# Mutating a minibinder against a bacterial NADAR domain-containing protein

Target sequence, which may be a single domain of the protein: MGRKVKKFDLDIWNEHKYEIVKKGNFLKFSQNEGFKEFLLSTDNKILVEASPYDTIWGIGMLETDPNTKNPVQWNGENLLGFALMEVRDELGISNKKEQ

Starting binder, 94 residues: MSEEEKREVAELFRKLLELIRQAEREGKMDERKFRELSRRIRRGAKRIPAISREEREILFALFRIFVKKGGKSKLALRLMRKQVEKQLRLVENA

In silico complex, binder last:
């Protein structure tokens, strides 16, 4: 009983977690011009969350690991990096429309 | 660069996009078609200057994540679809 309820709660979180984190970061970067300018300045570079302990939001390795530059070798999904790259793209579209 | 090469790569992206959208609707990917298209895109995208090395690597990382998760990750499908749409626009606008 308890495992079924806990698995269901995890399934709901896992289903929505990426969009929740992405939306939070969109608000953070859209509401601060300095943060927005910094994120846009990364242009089309691959954004990486170098966390040796997080294989979901990060790449599961230290920033100093030479394999951080080889996505085939990552030990994690880098979901934070992908969310930030999507936020960057969305802010770039909004920025062009205002200019 | 050759307009013919651009059109060929754009067509590969369009075919992959359709395959991803079909997988999103049906809940499963045609793995043989996916592997064939991803292999051809890896070769073709290197010949398109409008797609940077960094952008190619983003897409290839998504391919690997999708395969590593057993070809069933809805999040990986959506991320791949968005990245393919972006790179298709880069090819079409180049």
């Amino acid at each position: 009983m308890g495992r079924k309820v806990k698995k269901f709660d995890l399934d709901i979180w896992n289903e929505h977690k990426y969009e929740i984190v992405k939306k939070g970061n969109f608000l953070k970067f859209s509401q601060n011009e300095g943060f927005k300018e910094f994120l846009l300045s990364t242009d089309n570079k691959i954004l990486v969350e170098a966390s040796p302990y997080d294989t979901i939001w990060g790449i599961g390795m230290l920033e100093t690991d030479p394999n951080t530059k080889n996505p085939v070798q990552w030990n994690g999904e880098n979901l934070l990096g992908f969310a930030l790259m999507e936020v960057r793209d969305e802010l770039g579209i909004s920025n062009k429309k205002e200019q | 660069m050759s307009e013919e090469e651009k059109r060929e790569v754009a067509e590969l992206f369009r075919k992959l996009l359709e395959l991803i959208r079909q997988a999103e609707r049906e809940g499963k990917m045609d793995e043989r078609k996916f592997r064939e298209l991803s292999r051809r895109i890896r070769r073709g995208a290197k010949r398109i200057p409008a797609i940077s090395r960094e952008e190619r690597e983003i897409l290839f990382a998504l391919f690997r994540i999708f395969v590593k998760k057993g070809g069933k990750s809805k999040l990986a499908l959506r991320l791949m679809r968005k990245q393919v749409e972006k790179q298709l626009r880069l090819v079409e606008n180049a």

The site combines hydrophobic target residues, including Y18, I46, P71 and F82, with acidic ones such as E19, E77, E86 and D89. In the starting design, binder helix 3 lies across target I46, P71 and F82, while helix 4 rests on target Y18 and presents basic side chains to the nearby acids.

All structures and effects on binding described here are computed, not measured. Each variant is built from the best design so far, called the parent, and compared with it.

## 1. Position 44

The mutation G to A at position 44 is predicted to be neutral. Alanine generally suits a helix better than glycine, but neither residue holds a contact with the target from this spot in helix 2. The parent is unchanged.

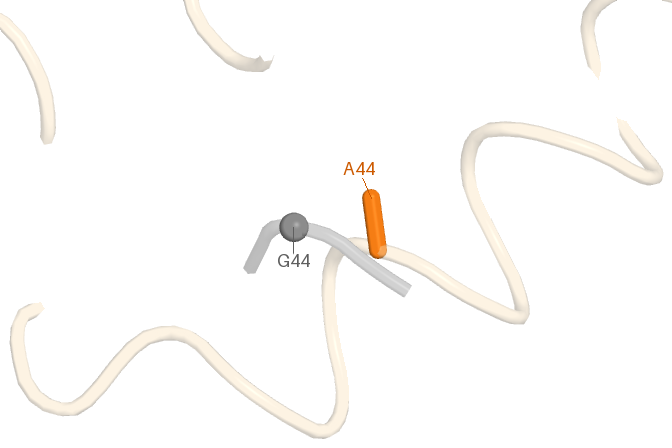
G to A at binder position 44, with the old side chain in gray and the new in orange; target residues, blue in close-ups, are too distant to appear here. Here and below, any dashes link polar atoms that lie close in one sampled model; the text follows the consensus of the predictions, so the two can differ.

## 2. Positions 52, 62 and 86

This variant combines S to T at position 52, L to M at position 62 and K to E at position 86, and it ranks worse. In the binder's loop, T52 loses the hydrogen bond that serine makes to target N44. In helix 4, the charge reversal replaces a salt bridge to target D89 with two negative charges close together.

On helix 3, M62 keeps target F82 and also reaches I46, W74 and N78, but the pose shifts, and binder R64 and K69 lose their respective bonds to target V72 and E77. The polar losses may outweigh the added packing, though no single mutation can be blamed. None is kept.

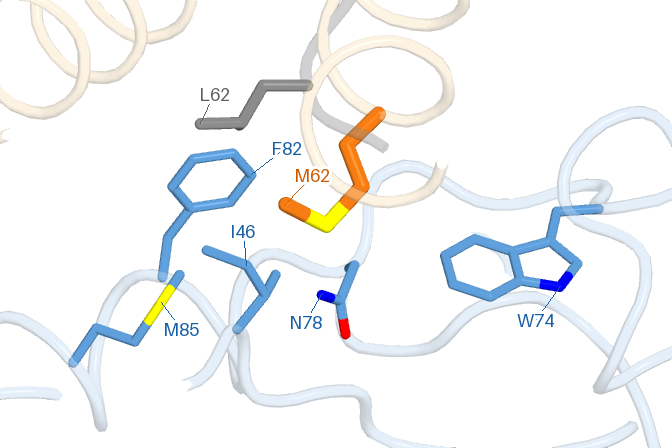
L to M at position 62 among target I46, W74, N78 and F82, with the old binder laid onto the new pose.

## 3. Positions 7, 61 and 79

Together, R to K at position 7, A to Q at position 61 and L to A at position 79 are predicted to impair binding severely. The variant cannot be placed reliably on the target, so only the parent's contacts offer clues. There, binder R7 has no lasting contact, A61 sits against target P71, and binder L79 meets target Y18. Glutamine may crowd a snug spot, and alanine may remove useful packing, but these effects are not separated. The parent stays.

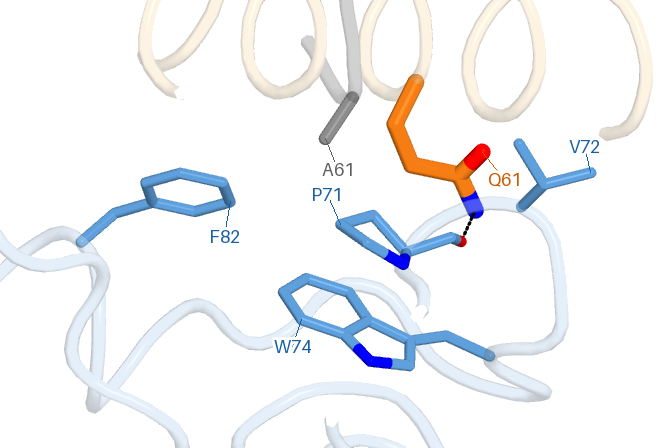
A to Q at position 61, shown with target P71, V72, W74 and F82.

## 4. Position 75

With L to M at position 75, predicted affinity decreases. Both side chains lie against target Y18 and L79 from helix 4, so the contacts do not explain the difference. The more flexible methionine may cost more to hold in place. Leucine is retained.

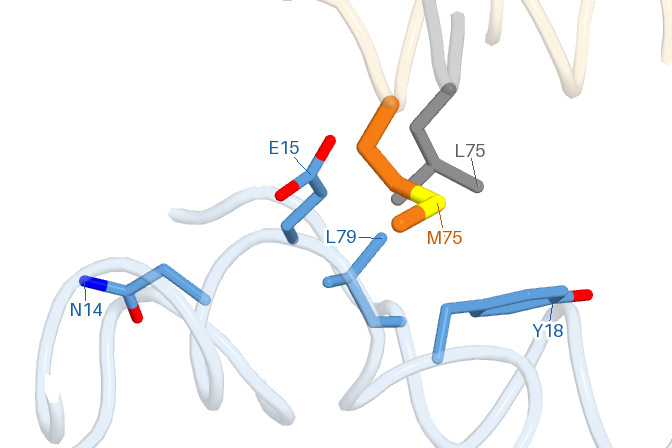
L to M at position 75 beside target N14, E15, Y18 and L79.

## 5. Position 58

Changing I to V at position 58 is predicted to improve binding. In helix 3, isoleucine touches target I46 and M85, whereas valine touches I46, P71 and F82. Valine is still branched and hydrophobic but is one carbon smaller, which may let the helix sit more comfortably on this patch. Although binder L79 loses contact with target Y18, the variant becomes the parent.

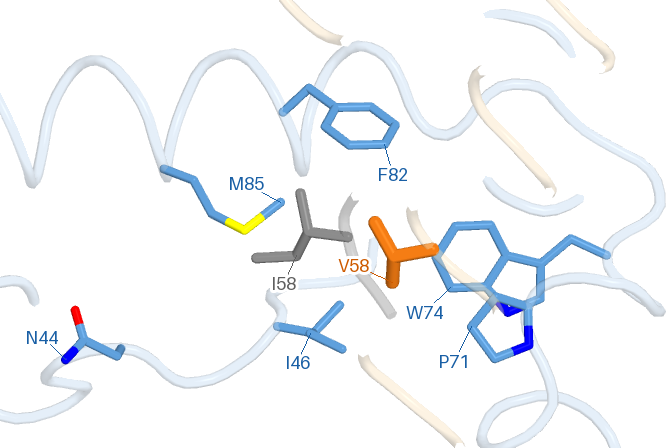
I to V at position 58 among target I46, P71, W74, F82 and M85.

## 6. Position 51

The variant with I to L at position 51 is predicted to bind more tightly. Isoleucine in this binder loop has no persistent partner, while leucine, which branches farther from the backbone, reaches target I46. As the pose shifts, binder L59 also meets I46, and binder V58 and L62 meet target W74. This hydrophobic coverage plausibly outweighs the contacts lost between binder E57 and target P71 and between binder V58 and target F82. L51 is carried forward.

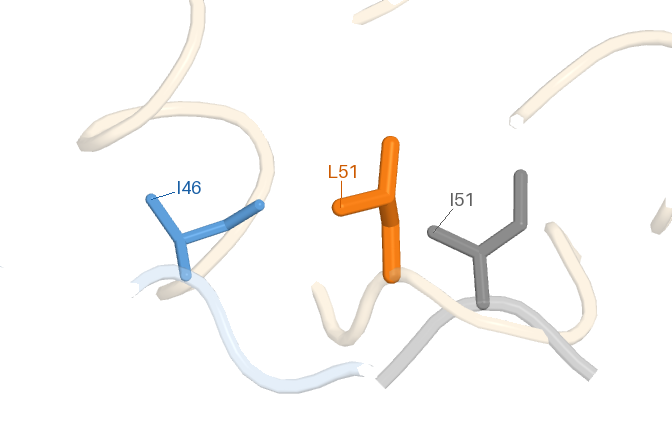
I to L at position 51 next to target I46, with the old binder superimposed on the new pose.

## 7. Position 55

Predicted affinity is essentially unchanged by E to Q at position 55. The glutamate in helix 3 only grazes target K45 and I46. Glutamine rests against I46 and hydrogen-bonds to its backbone, but such a bond may do little more than replace one to water. The parent keeps E55.

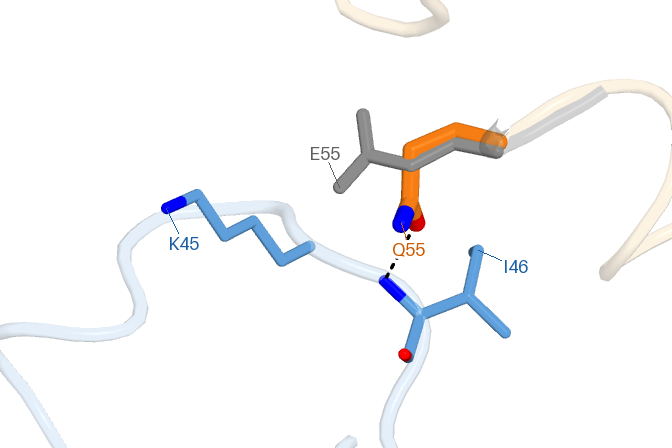
E to Q at position 55 near target K45 and I46.

## 8. Position 72

The charge reversal K to E at position 72 is predicted to be neutral. Lysine in this binder loop leans on target K7, while glutamate makes only a glancing contact with target D11. Neither forms a salt bridge, which may be why the sign of the charge matters little. The mutation is not kept.

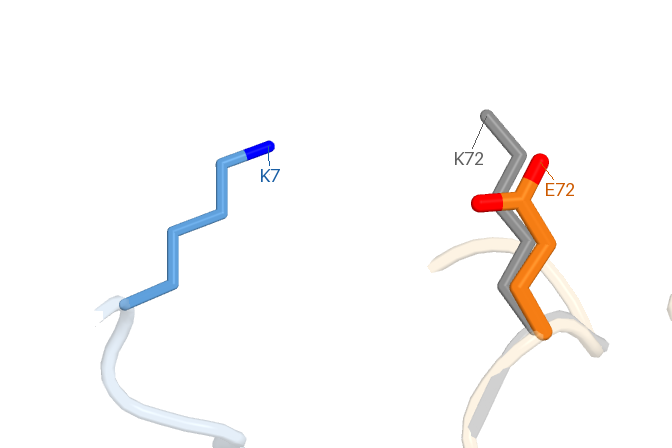
K to E at position 72, shown with target K7.

## 9. Position 82

A variant carrying K to R at position 82 ranks about level with the parent. From helix 4, lysine scarcely reaches target E86. Arginine forms a salt bridge with it but also approaches the positive target K22, so attraction and repulsion may offset each other. Lysine stays.

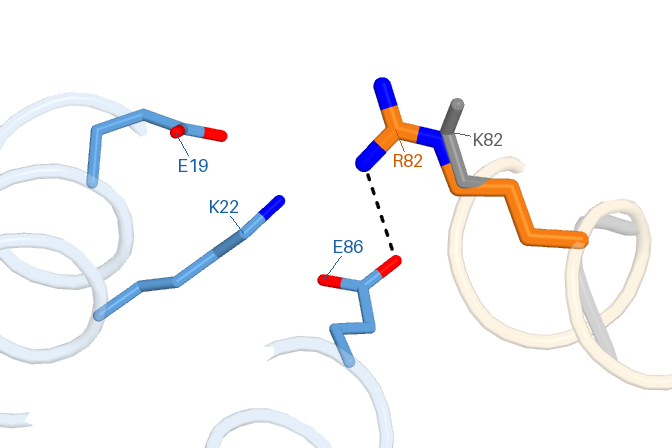
K to R at position 82 near target E19, K22 and E86.

## 10. Position 58

The mutation V to N at position 58 is predicted to be deleterious. Asparagine keeps contact with target I46 and hydrogen-bonds to its backbone, but gives up valine's contact with target W74. Other contacts rearrange: binder R78 gains a salt bridge to target E15, while binder L51 leaves target I46 and binder F63 leaves target F82. The new hydrogen bond probably fails to repay the cost of placing an amide on a hydrophobic surface. Valine is retained.

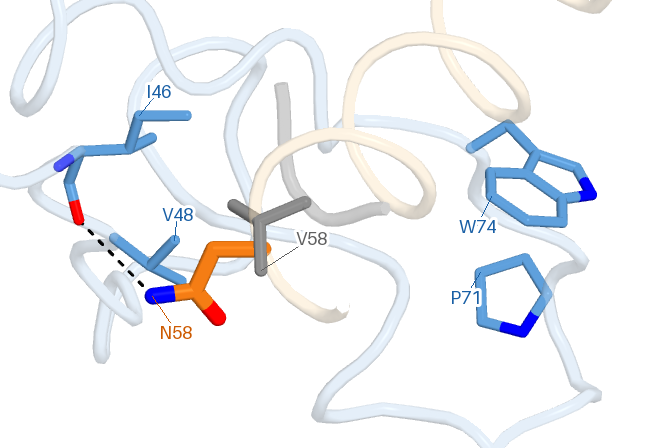
V to N at position 58 among target I46, V48, P71 and W74.

## 11. Position 65

With I to Y at position 65, the design is predicted to bind more weakly. Isoleucine on helix 3 lies along the target loop from W74 to E77. Tyrosine instead contacts target P71, V72 and W74 and hydrogen-bonds to the backbone of G76. Binder L62 gains packing, but binder L51 and L59 come away from target I46, and binder V58 from target W74. The bulky ring seems to make its contacts at the expense of others, and it is not kept.

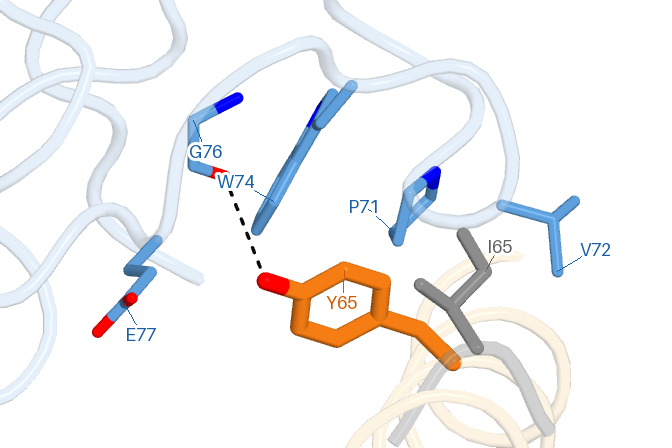
I to Y at position 65 by target P71, V72, W74, G76 and E77, with the old binder laid onto the new pose.

## 12. Positions 31, 55 and 94

Combining E to V at position 31, E to Q at position 55 and A to Q at position 94 is predicted to be beneficial. Where binder E55 only brushes the target, Q55 lies against target I46 and hydrogen-bonds to the backbone of N44. Positions 31 and 94 hold no target contact before or after.

The pose shifts to engage the start of helix 3: binder R53 hydrogen-bonds to target N70, and binder E54 meets target I46 and K69. In exchange, binder L51 and L59 leave I46, and binder L62 leaves target W74. Since Q55 alone is predicted to be neutral in variant 7, the gain appears to need at least one of the other mutations, in a way the contacts do not reveal. All three enter the new parent.

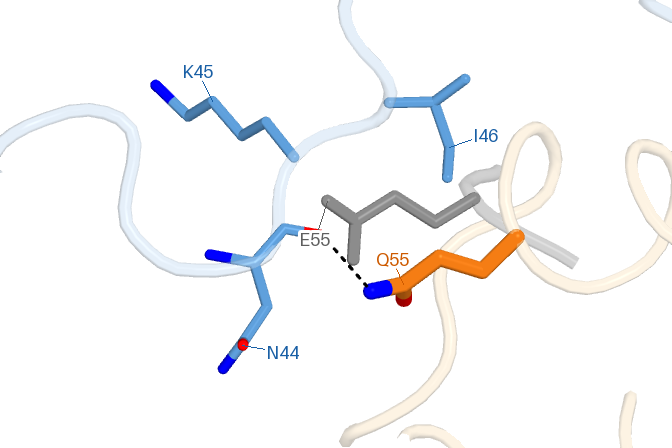
E to Q at position 55 beside target N44, K45 and I46.

## 13. Position 54

Changing E to L at position 54 leaves predicted affinity about the same. Both residues contact target I46, K69 and P71, suggesting that glutamate's carbon stem already supplies useful packing. Any hydrophobic gain may be cancelled as binder R53 loses its hydrogen bond to target N70 and binder E57 leaves target N70 and V72. The parent keeps E54.

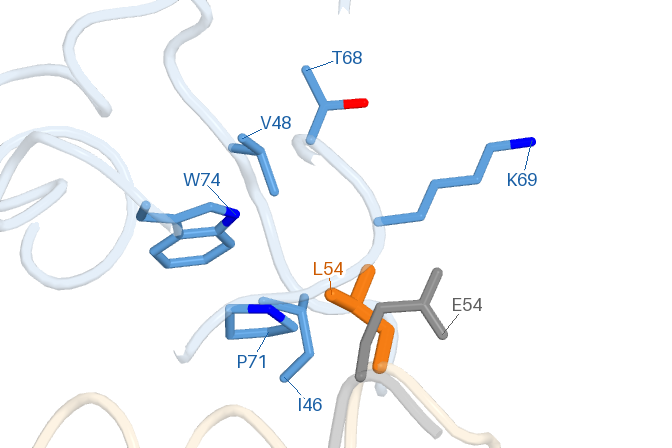
E to L at position 54 among target I46, K69, P71 and W74.

## 14. Position 58

Predicted affinity decreases sharply with V to A at position 58. In this parent, valine spans target I46, P71, W74 and F82, while alanine's methyl group reaches only I46. The binder moves, making some new contacts but losing those of its R53 with target N70 and its E54 with target I46 and K69. Alanine is probably too small to fill the patch and hold helix 3 in place. Valine stays.

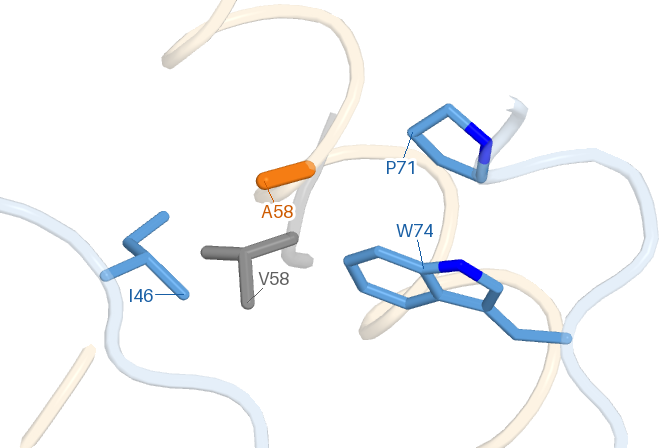
V to A at position 58 near target I46, P71 and W74, with the old binder overlaid on the new pose.

## 15. Position 78

The mutation R to K at position 78 is predicted to be neutral. Arginine on helix 4 forms salt bridges with target E19 and E86 but sits near target K22. Lysine keeps the E19 bridge and sheds both the E86 bridge and the like-charge approach, while binder K74 gains a backbone hydrogen bond with target D11. These trades appear to balance, and the parent is unchanged.

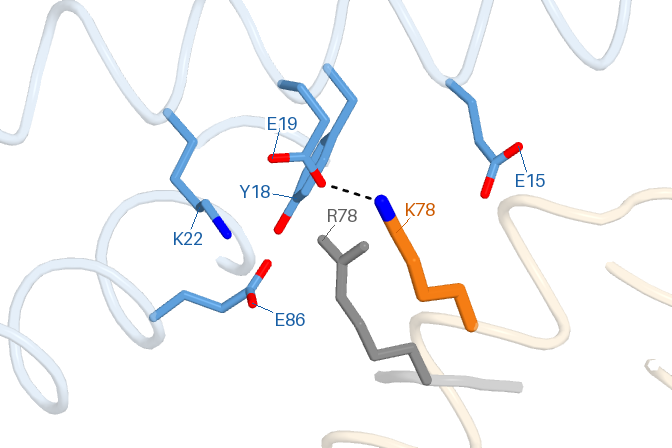
R to K at position 78, shown with target E15, Y18, E19, K22 and E86.

## 16. Position 82

On the current parent, K to R at position 82 makes no clear difference to predicted binding. Either residue lies against target E86 and forms a salt bridge with it while sitting close to target K22. As in variant 9, the larger charged group seems to offer no net advantage, so lysine remains.

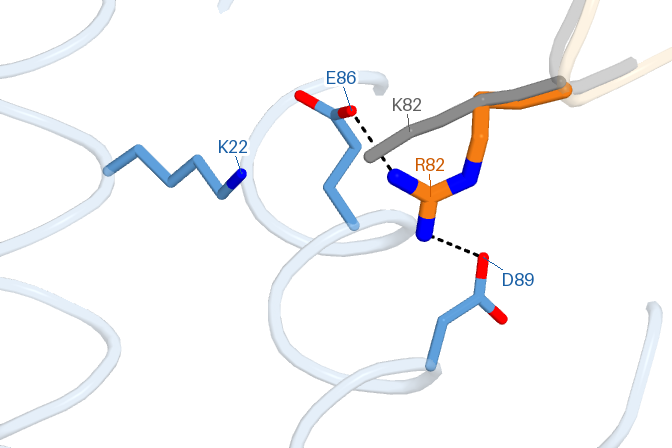
K to R at position 82 beside target K22, E86 and D89.

## 17. Position 79

The variant with L to A at position 79 ranks far worse. Leucine extends from helix 4 to target F82 and E86, whereas alanine retains only F82. The pose shifts, and the changes spread to helix 3, where binder R53 and E54 lose contacts while Q55 and L59 gain some. Leucine's bulk may therefore help seat the whole binder, and it is retained. The same mutation could have contributed to the result of variant 3, although that parent differs.

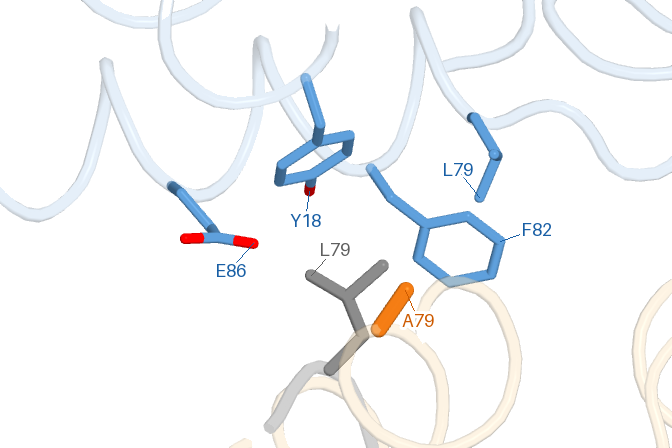
L to A at binder position 79 among target Y18, L79, F82 and E86.

## 18. Position 64

Changing R to F at position 64 is predicted to impair binding. Arginine on helix 3 hydrogen-bonds to the target backbone at V72 and W74. Phenylalanine rests on V72, but its ring cannot supply those bonds. The pose shifts, with binder R53 leaving target N70 and binder E54 moving from target I46 and K69 to K45. Arginine likely serves as a tether to the target loop, and it stays.

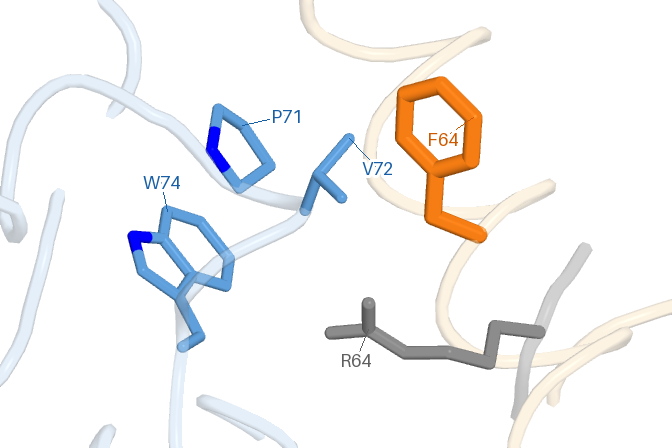
R to F at position 64 next to target P71, V72 and W74.

## The resulting design

The best design overall is variant 12: MSEEEKREVAELFRKLLELIRQAEREGKMDVRKFRELSRRIRRGAKRIPALSREQREVLFALFRIFVKKGGKSKLALRLMRKQVEKQLRLVENQ

It carries E to V at position 31, I to L at position 51, E to Q at position 55, I to V at position 58 and A to Q at position 94. It ranks far better than the starting design, and its interface is predicted with confidence.

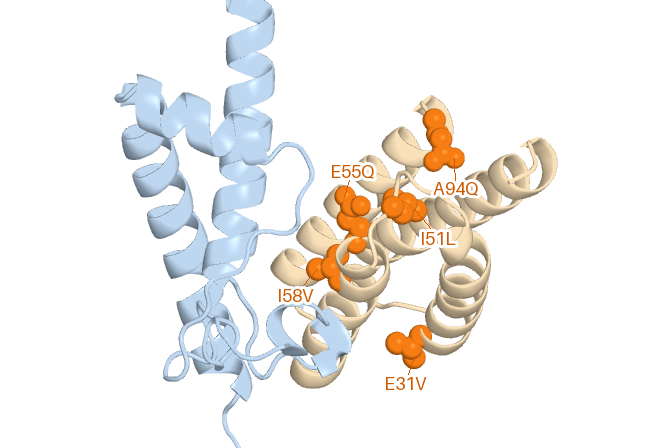
The whole final complex, with the target in pale blue, the binder in pale orange and side chains that differ from the start as orange spheres.

## What this target wants from a binder

The predictions favor closely fitted hydrophobic side chains on helices 3 and 4. At binder position 58, facing target I46, P71, W74 and F82, valine ranks above the larger isoleucine, the polar asparagine and especially the smaller alanine. Leucine is strongly favored over alanine at binder position 79, and is preferred to methionine at 75. It is also preferred to isoleucine at 51, although its contact with target I46 does not persist in the final pose.

Around this core, the predictions favor polar partners. Arginine at binder position 64 bonds to the target's loop backbone, and either lysine or arginine serves at 78 and 82, opposite target E19 and E86. Binder positions 54 and 72 tolerate the substitutions tried, and Q55 is favored only as part of a combination with V31 and Q94.

The predictions argue against shrinking binder positions 58 or 79 to alanine, and against phenylalanine at 64 or tyrosine at 65. Enlarging binder A61 and reversing the charge of binder K86 opposite target D89 also look risky, though each is tested only alongside other mutations.